# Designing a minibinder against a Rubrobacter DUF190 protein

The target was a DUF190 domain-containing protein from Rubrobacter, possibly represented here by only one domain. The binder was a 76-residue miniprotein.

Target sequence: MSYSDATRARVYLRESAEFRGEPTYRLIVQAFRRAGITDLSVHRGIMGFDRASGVLSSRPLRFHADLPLVVEAVGDREQVESALPEIRSCLSRGLITLSDVQLYVSD

Starting binder: PSEFVRELEALADKLGLEVVYDGPGVPGVRPVTDDPKDPAFNLIPPEGDPEEVVERITDEEWDRLESLMEKIKAEL

Modelled complex:
């Protein structure tokens, strides 16, 4: 078993975000997949905010069609970075961050 | 200036929620967006049964969580 170096991207957006009639989170997932990334997840929050939104909440008995999402991708730096231009083109507002991580890899 | 964040973290921990945040000043993180000064703060339920977590949050706890989030956002 060993560790390998990798790059993690996190894309913060709203569940309701759309670009040209398509849900933005789907376009982000597709962009990462086209870049060859297989370590990809979408996390839905119960409450949160970013620059593009006020505080979003899943509190019961309220209209909550719009919750925060975090799309997380882990891959080689080149793979991750190759997806960013497409993601930036469909994400009008939102935070994208990169960080260096180590992946635990079984032999 | 971060007293609301500390309180949010304590309440989230009590409720079994993770505070996930990113932005300027987070160690080892490089923002890629046009305005990297804007952080994101999210409460993420644990894997498993997120509905159970949401259902046990009281109205008072919801009020406090929402108030803290608004105050943190206003500080930024």
């Amino acid at each position: 078993m060993s560790y390998s170096d990798a790059t993690r991207a996190r894309v913060y957006l709203r569940e309701s975000a759309e670009f040209r009639g398509e849900p933005t989170y789907r376009l982000i997932v597709q962009a990462f997949r086209r870049a060859g990334i297989t370590d990809l997840s979408v996390h839905r929050g119960i409450m949160g905010f970013d620059r593009a939104s006020g505080v979003l909440s899943s509190r019961p008995l309220r209209f909550h069609a719009d919750l925060p999402l975090v799309v997380e991708a882990v891959g080689d730096r080149e793979q991750v970075e190759s997806a960013l231009p497409e993601i930036r083109s469909c994400l009008s507002r939102g935070l994208i961050t990169l960080s260096d991580v180590q992946l635990y890899v079984s032999d | 200036p971060s007293e609301f964040v500390r309180e949010l973290e304590a309440l989230a921990d009590k409720l079994g929620l993770e505070v996930v945040y990113d932005g300027p000043g987070v160690p080892g993180v490089r923002p890629v967006t046009d305005d990297p000064k804007d952080p994101a703060f999210n409460l993420i339920p644990p894997e498993g049964d997120p509905e159970e977590v949401v259902e046990r949050i009281t109205d008072e706890e919801w009020d406090r969580l929402e108030s803290l989030m608004e105050k943190i956002k206003a500080e930024l």

The site centred on two stretches of target strand, around I46 to F49 and L95 to L98, which paired with the binder's third and second strands, respectively. The binder's third helix lay against target M47, F49, V55 and R59.

All structures and binding outcomes here were computed, and none was measured. Each variant was built on the running best, initially the starting binder, and compared with it. Substitutions always refer to the binder.

## 1. L43T and E66I

L43T and E66I yielded a much looser predicted binder, with no reliable pose. Binder L43, in the third strand, had packed against target M47 and made backbone hydrogen bonds to I46 and M47. Binder E66, in the third helix, had contacted target M47, S57, R59 and R62. Isoleucine cannot form salt bridges with those arginines, and threonine offers less nonpolar surface than leucine, so either substitution could have been responsible.

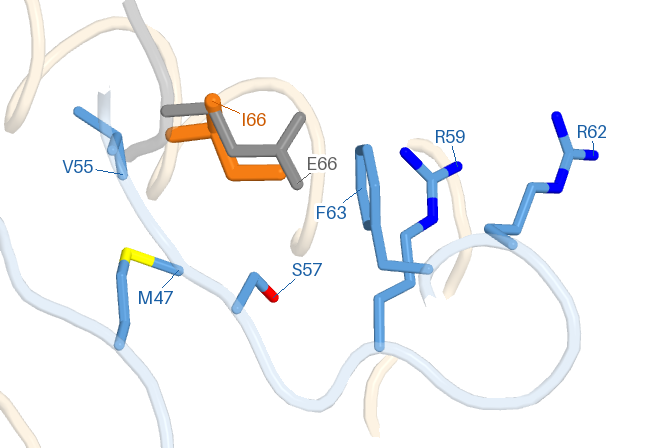
E66I near target M47, S57, R59 and R62, with the old side chain gray, the new one orange and target residues blue. These views use one predicted model apiece and draw its polar contacts as dashes; the description keeps to bonds found in a majority of the models.

## 2. V29F, V32F and L43T

With V29F, V32F and L43T, predicted affinity fell steeply, and no dependable pose emerged. Binder V29, in the second strand, had rested on target T97, and binder V32, just beyond it, on target I96 and L98. Phenylalanines may have crowded this strand pairing, although the recurring L43T was also suspect.

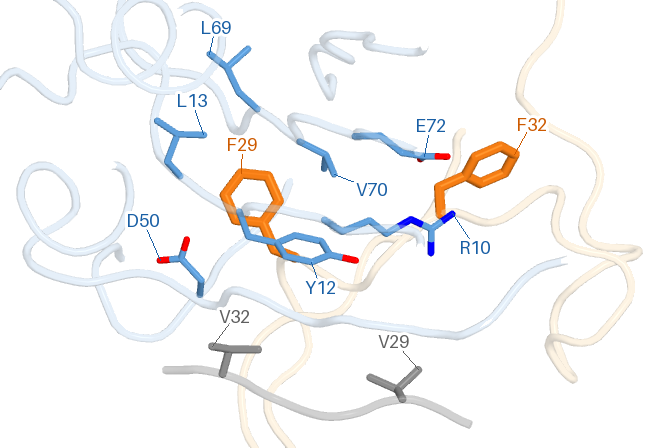
V32F and V29F laid onto the earlier design's pose, with target R10, Y12, V70 and E72.

## 3. P31V and T33A

Once P31V and T33A were made, the predicted interaction was essentially preserved. In the binder's second strand, V31 only grazed target L95 to T97, as proline had. The smaller binder A33 kept its contact with target L95 but lost I96, apparently at little cost. The running best was unchanged.

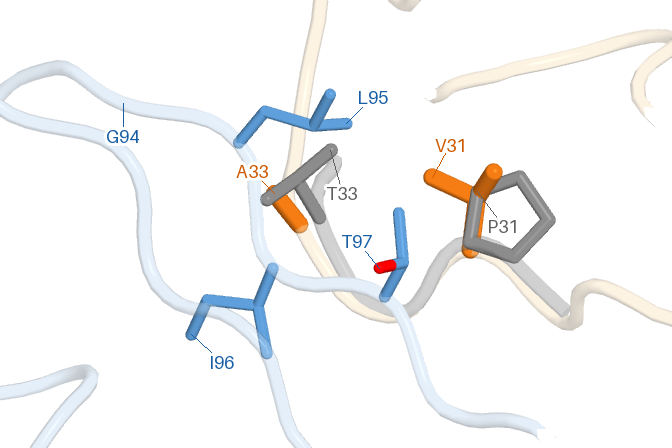
T33A and P31V beside target L95, I96 and T97.

## 4. V29S, N42D and L76I

V29S, N42D and L76I yielded a tighter predicted binder, which became the running best. Binder S29 lost valine's packing on target T97, while third-strand D42 lay against target P68, as asparagine had. At the binder's terminus, I76 stayed on target F49 and added a hydrogen bond from its backbone to R51. Binder G28 and T33 gained hydrogen bonds to target S99 and I96, although D35 lost its salt bridge to target R51. The gain may have reflected these scattered adjustments.

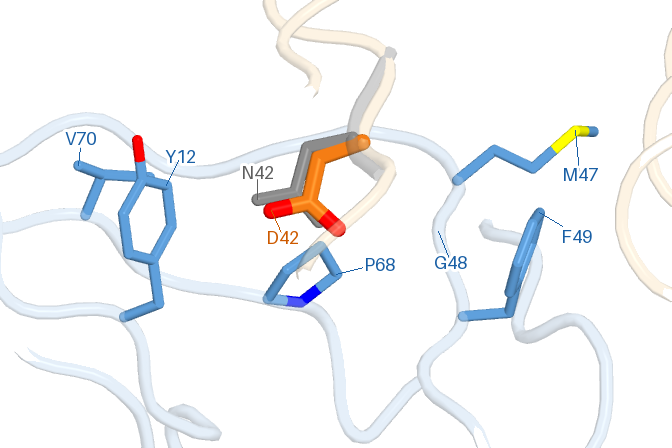
N42D near target Y12, P68 and V70.

## 5. P45G and I57V

With P45G and I57V, predicted affinity fell. Binder P45, in the loop after the third strand, had packed against target I46, whereas glycine merely brushed H43 and R44. Binder position 57, also in a loop, lost its faint contact with target I46. Uncovering this hydrophobic residue and loosening the loop were plausible costs.

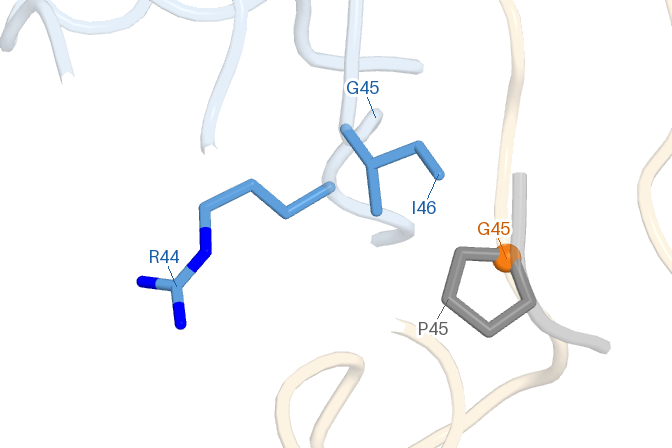
P45G beside target R44, G45 and I46.

## 6. D38A, P39D and L43F

Once D38A, P39D and L43F were made, the modelled interaction was weakened. In the binder's loop, A38 gave up packing on target R51, and D39 placed a negative charge near target D50 while making little contact. Binder F43 kept the backbone pairing and packed on both target I46 and M47, so the contacts pointed more toward the loop, without proving it.

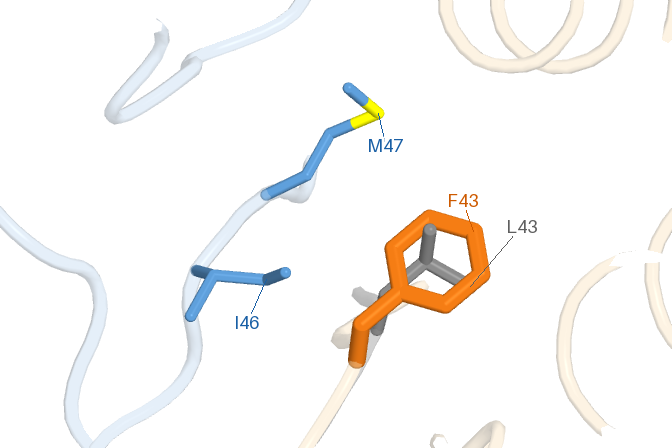
L43F beside target I46 and M47.

## 7. D38P, L43F and E70R

D38P, L43F and E70R yielded a far looser predicted binder that lacked a trustworthy pose. Binder D38 had lain against target R51, and third-helix E70 against target V55. Since F43 had been compatible with a pose in variant 6, suspicion fell on proline distorting the loop or on arginine approaching an already arginine-rich surface.

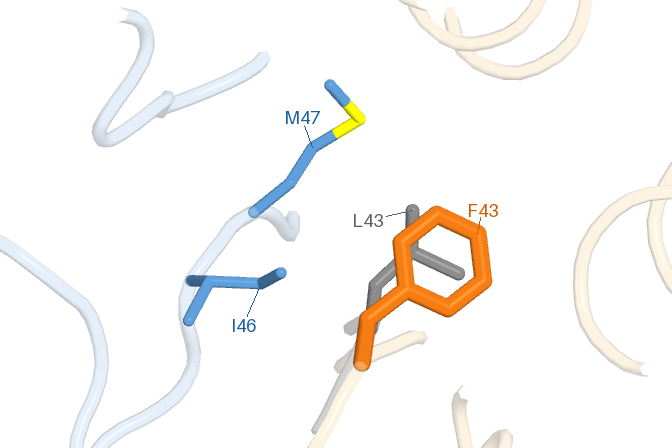
L43F with target I46 and M47.

## 8. A40I, D59K and M69P

With A40I, D59K and M69P, computed affinity dropped sharply, and the pose became uncertain. Binder A40 had packed on target Y12, where isoleucine might not fit. D59K put a positive charge where aspartate had paired with target R59. M69P removed a side chain spanning target M47, G48, F49 and V55, and probably disrupted the binder's third helix. Any of these could have sufficed.

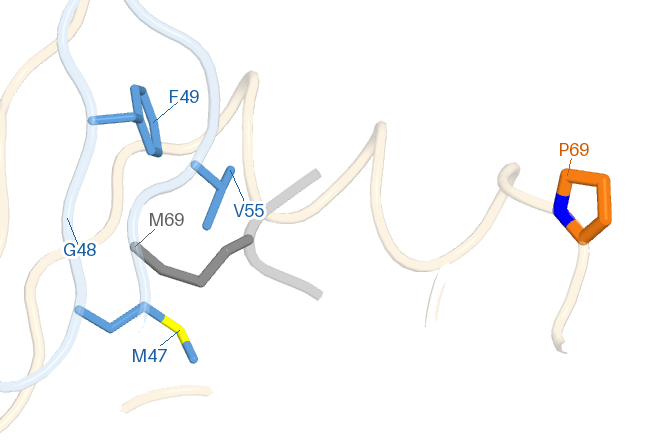
M69P laid onto the earlier design's pose, near target M47, G48, F49 and V55.

## 9. D34E and I76V

Once D34E and I76V were made, the predicted interaction was weakened. Binder loop residue D34 had formed a salt bridge with target R88, which the longer glutamate did not maintain. Binder V76 still touched target F49 but lost the hydrogen bond to R51, and binder T33 lost its bond to target I96. Even conservative substitutions seemed able to disturb polar contacts.

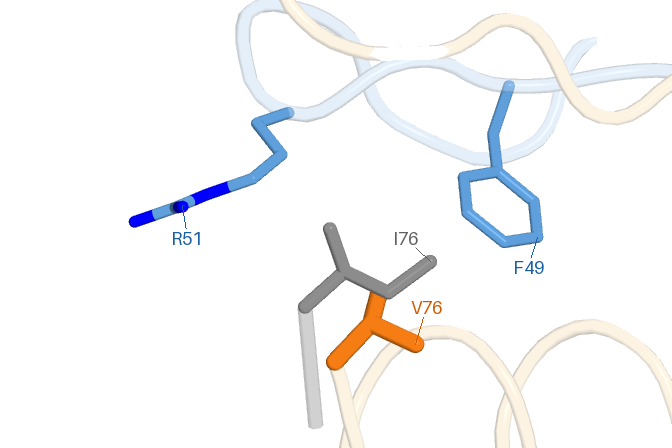
I76V near target F49 and R51.

## 10. E18I, L43K and D59K

E18I, L43K and D59K yielded a much looser predicted binder, and the complex could not be placed with confidence. Binder E18, in the first strand, had only skimmed target R10. More likely culprits were L43K, which put charge at a hydrophobic contact with target M47, and D59K, which again replaced a partner of target R59 with a like charge.

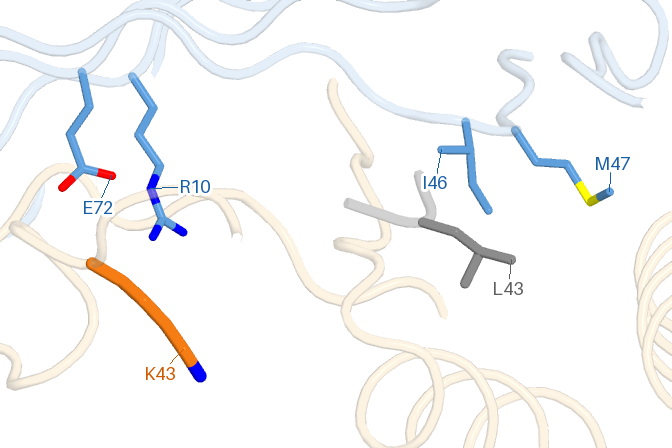
L43K laid onto the earlier design's pose, near target I46 and M47.

## 11. S29T, D42V and P50D

With S29T, D42V and P50D, predicted affinity rose, and this variant became the running best. Binder T29 packed on target T97 and hydrogen-bonded to S99, both of which serine had scarcely reached. Binder V42 extended its packing from target P68 to Y12 and V70, a nonpolar patch that should suit valine better than aspartate. Both new side chains are β-branched and favor strands. Binder D50, in the second helix, made no steady contact, so the strand substitutions were the likelier contributors.

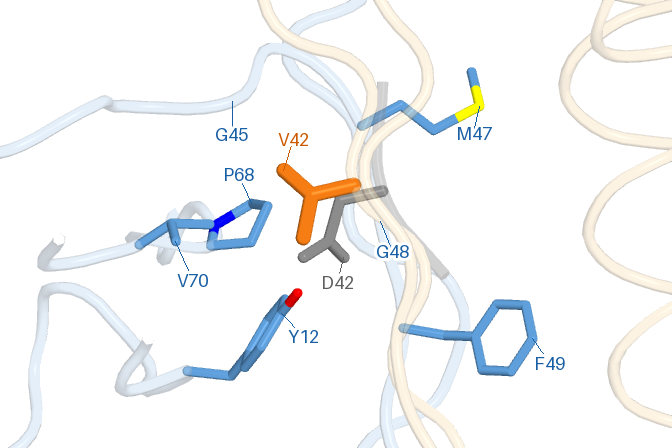
D42V among target Y12, P68 and V70.

## 12. D34S and D35E

Once D34S and D35E were made, the predicted interaction was about as strong as in the running best, which was retained. Binder D34 had by then lost steady contact, and serine only grazed target R88. Binder E35 dropped the salt bridge to target R51 that D35 had regained, suggesting that this loop contact was dispensable.

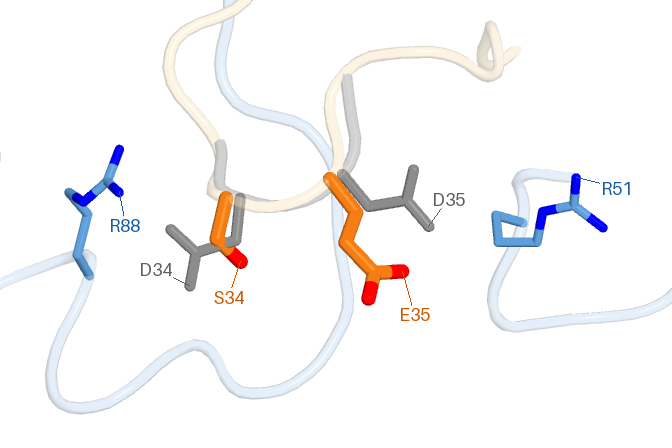
D35E and D34S with target R51 and R88.

## 13. V32T, D35T and D59E

V32T, D35T and D59E yielded a binder predicted to be equivalent to the running best, and were not carried forward. Binder T32, shaped like valine, kept its contacts with target I96 and L98. Binder T35 traded target R51 for L95 and I96. Binder E59 preserved the salt bridge to target R59, consistent with charge mattering more than length there.

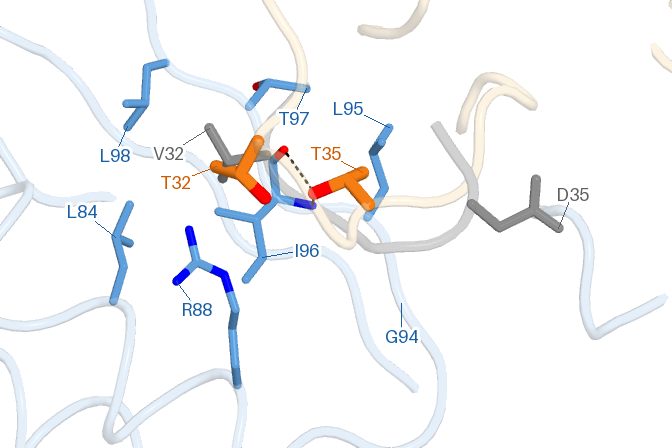
V32T and D35T near target L95, I96 and L98.

## 14. P31I and P39Y

With P31I and P39Y, predicted affinity rose greatly, giving a new running best. Both binder prolines had made only glancing contact. Binder I31 now packed on target L95, which valine had not managed in variant 3. Binder Y39 lay against target F49, D50 and R51 and formed a backbone hydrogen bond with R51. Replacing proline frees a backbone NH, and tyrosine supplies a broad packing surface, so both features may have helped. Binder I76 lost its packing on target F49. The separate contributions of I31 and Y39 remained unknown.

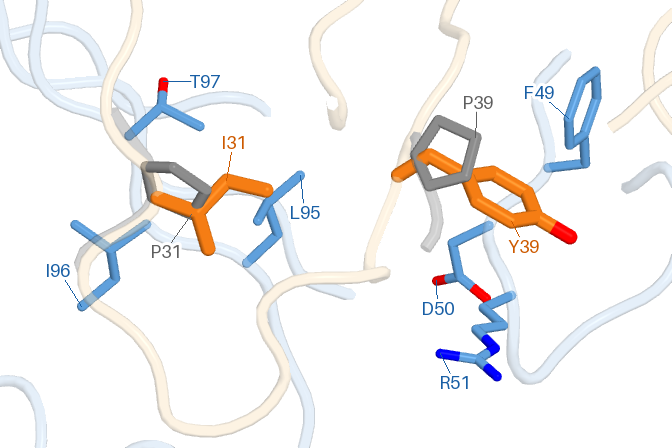
P39Y and P31I beside target F49, D50, R51 and L95.

## 15. I44E and I76A

Once I44E and I76A were made, the modelled interaction was severely undermined. Binder I44, in the third strand, had packed against target H43, which glutamate hardly touched. Binder V20 and D22 also lost contacts with target R10. Because binder I76 had already been only marginally on target F49, placing charge at position 44 was the likelier cause.

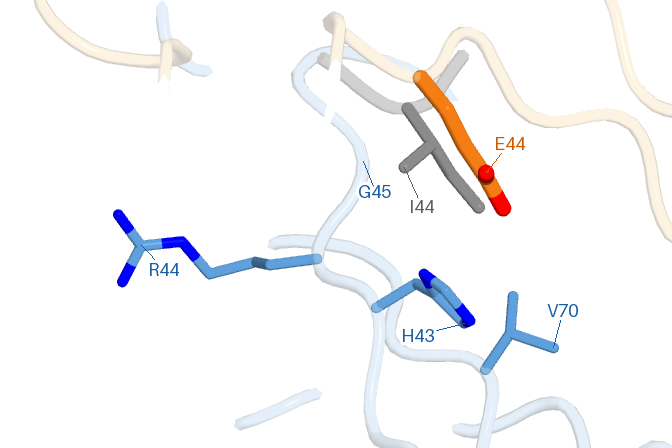
I44E near target H43, R44 and V70.

## 16. D22E, Y39W and E70Q

D22E, Y39W and E70Q yielded a far looser predicted binder. In the binder's first strand, E22 kept the salt bridge to target R10 but lost aspartate's hydrogen bonds to Y12 and T97. Binder W39 retained the backbone bond to target R51 but none of tyrosine's packing, while binder Q70 still rested on target V55. Positions 22 and 39 thus appeared to need a precise fit.

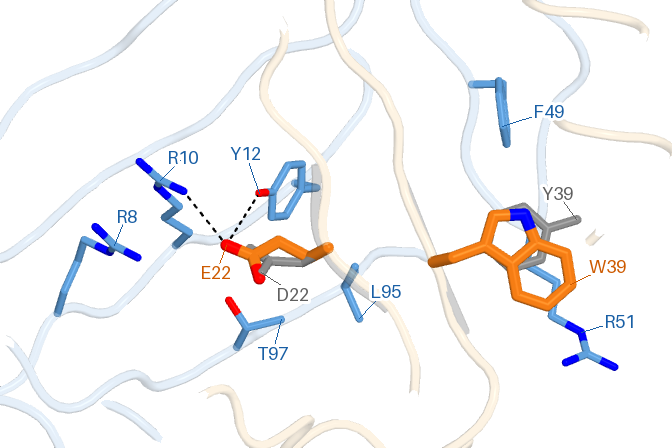
D22E and Y39W with target R10, Y12, F49, R51 and T97.

## 17. L17H, Y39E and E70K

With L17H, Y39E and E70K, predicted affinity fell. Binder loop residue H17 still packed on target I46, but binder K70 largely left target V55. Binder E39 lost both tyrosine's packing and its backbone bond, so removing proline was apparently not enough in itself. Like aspartate earlier, it may have been repelled by target D50.

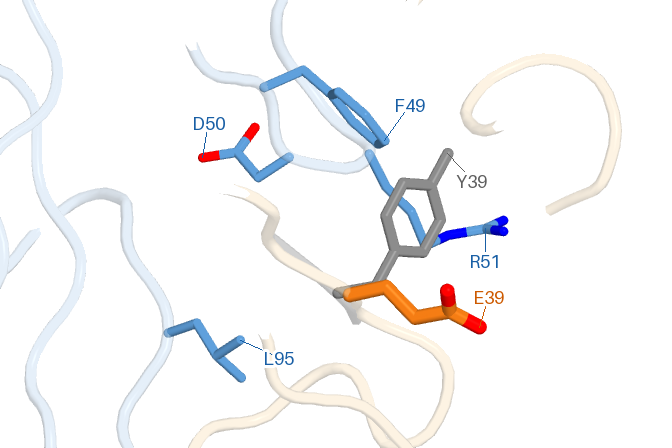
Y39E near target F49, D50 and R51.

## What the target wants from a binder

The best design was variant 14, which differed from the start by V29T, P31I, P39Y, N42V, P50D and L76I. It was predicted to bind far more tightly than the starting binder, with a confidently modelled interface.

Final binder: PSEFVRELEALADKLGLEVVYDGPGVPGTRIVTDDPKDYAFVLIPPEGDDEEVVERITDEEWDRLESLMEKIKAEI

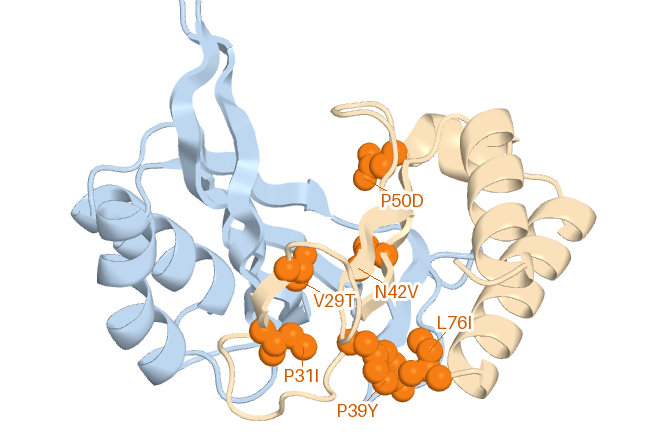
The final complex, with the target pale blue, the binder pale orange and side chains that differ from the start as orange spheres.

Because substitutions always came in groups, preferences at individual positions were inferences. The predictions favored backbone pairing along both target stretches, through binder positions 30 and 32 on one side and 39, 41 and 43 on the other. Around this framework they favored well-fitted side chains: binder T29 on target T97 and S99, I31 on L95, Y39 across F49 to R51, and V42 on Y12, P68 and V70. They also favored keeping binder L43, I44, P45 and M69 as nonpolar cover for target M47, H43, I46 and F49.

Among polar contacts, the predictions favored the short aspartate at binder position 22, facing target R10, Y12 and T97, and acidic residues at binder positions 59 and 66, facing target R59. Binder positions 33 to 35 were comparatively tolerant, although D34E appeared in one weaker prediction.

Weaker predicted binding accompanied charge at binder positions 39, 43 or 44, lysine at 59, basic residues at 70, bulky rings at 29 and 32, tryptophan at 39, glycine at 45, and proline at 38 or within the third helix.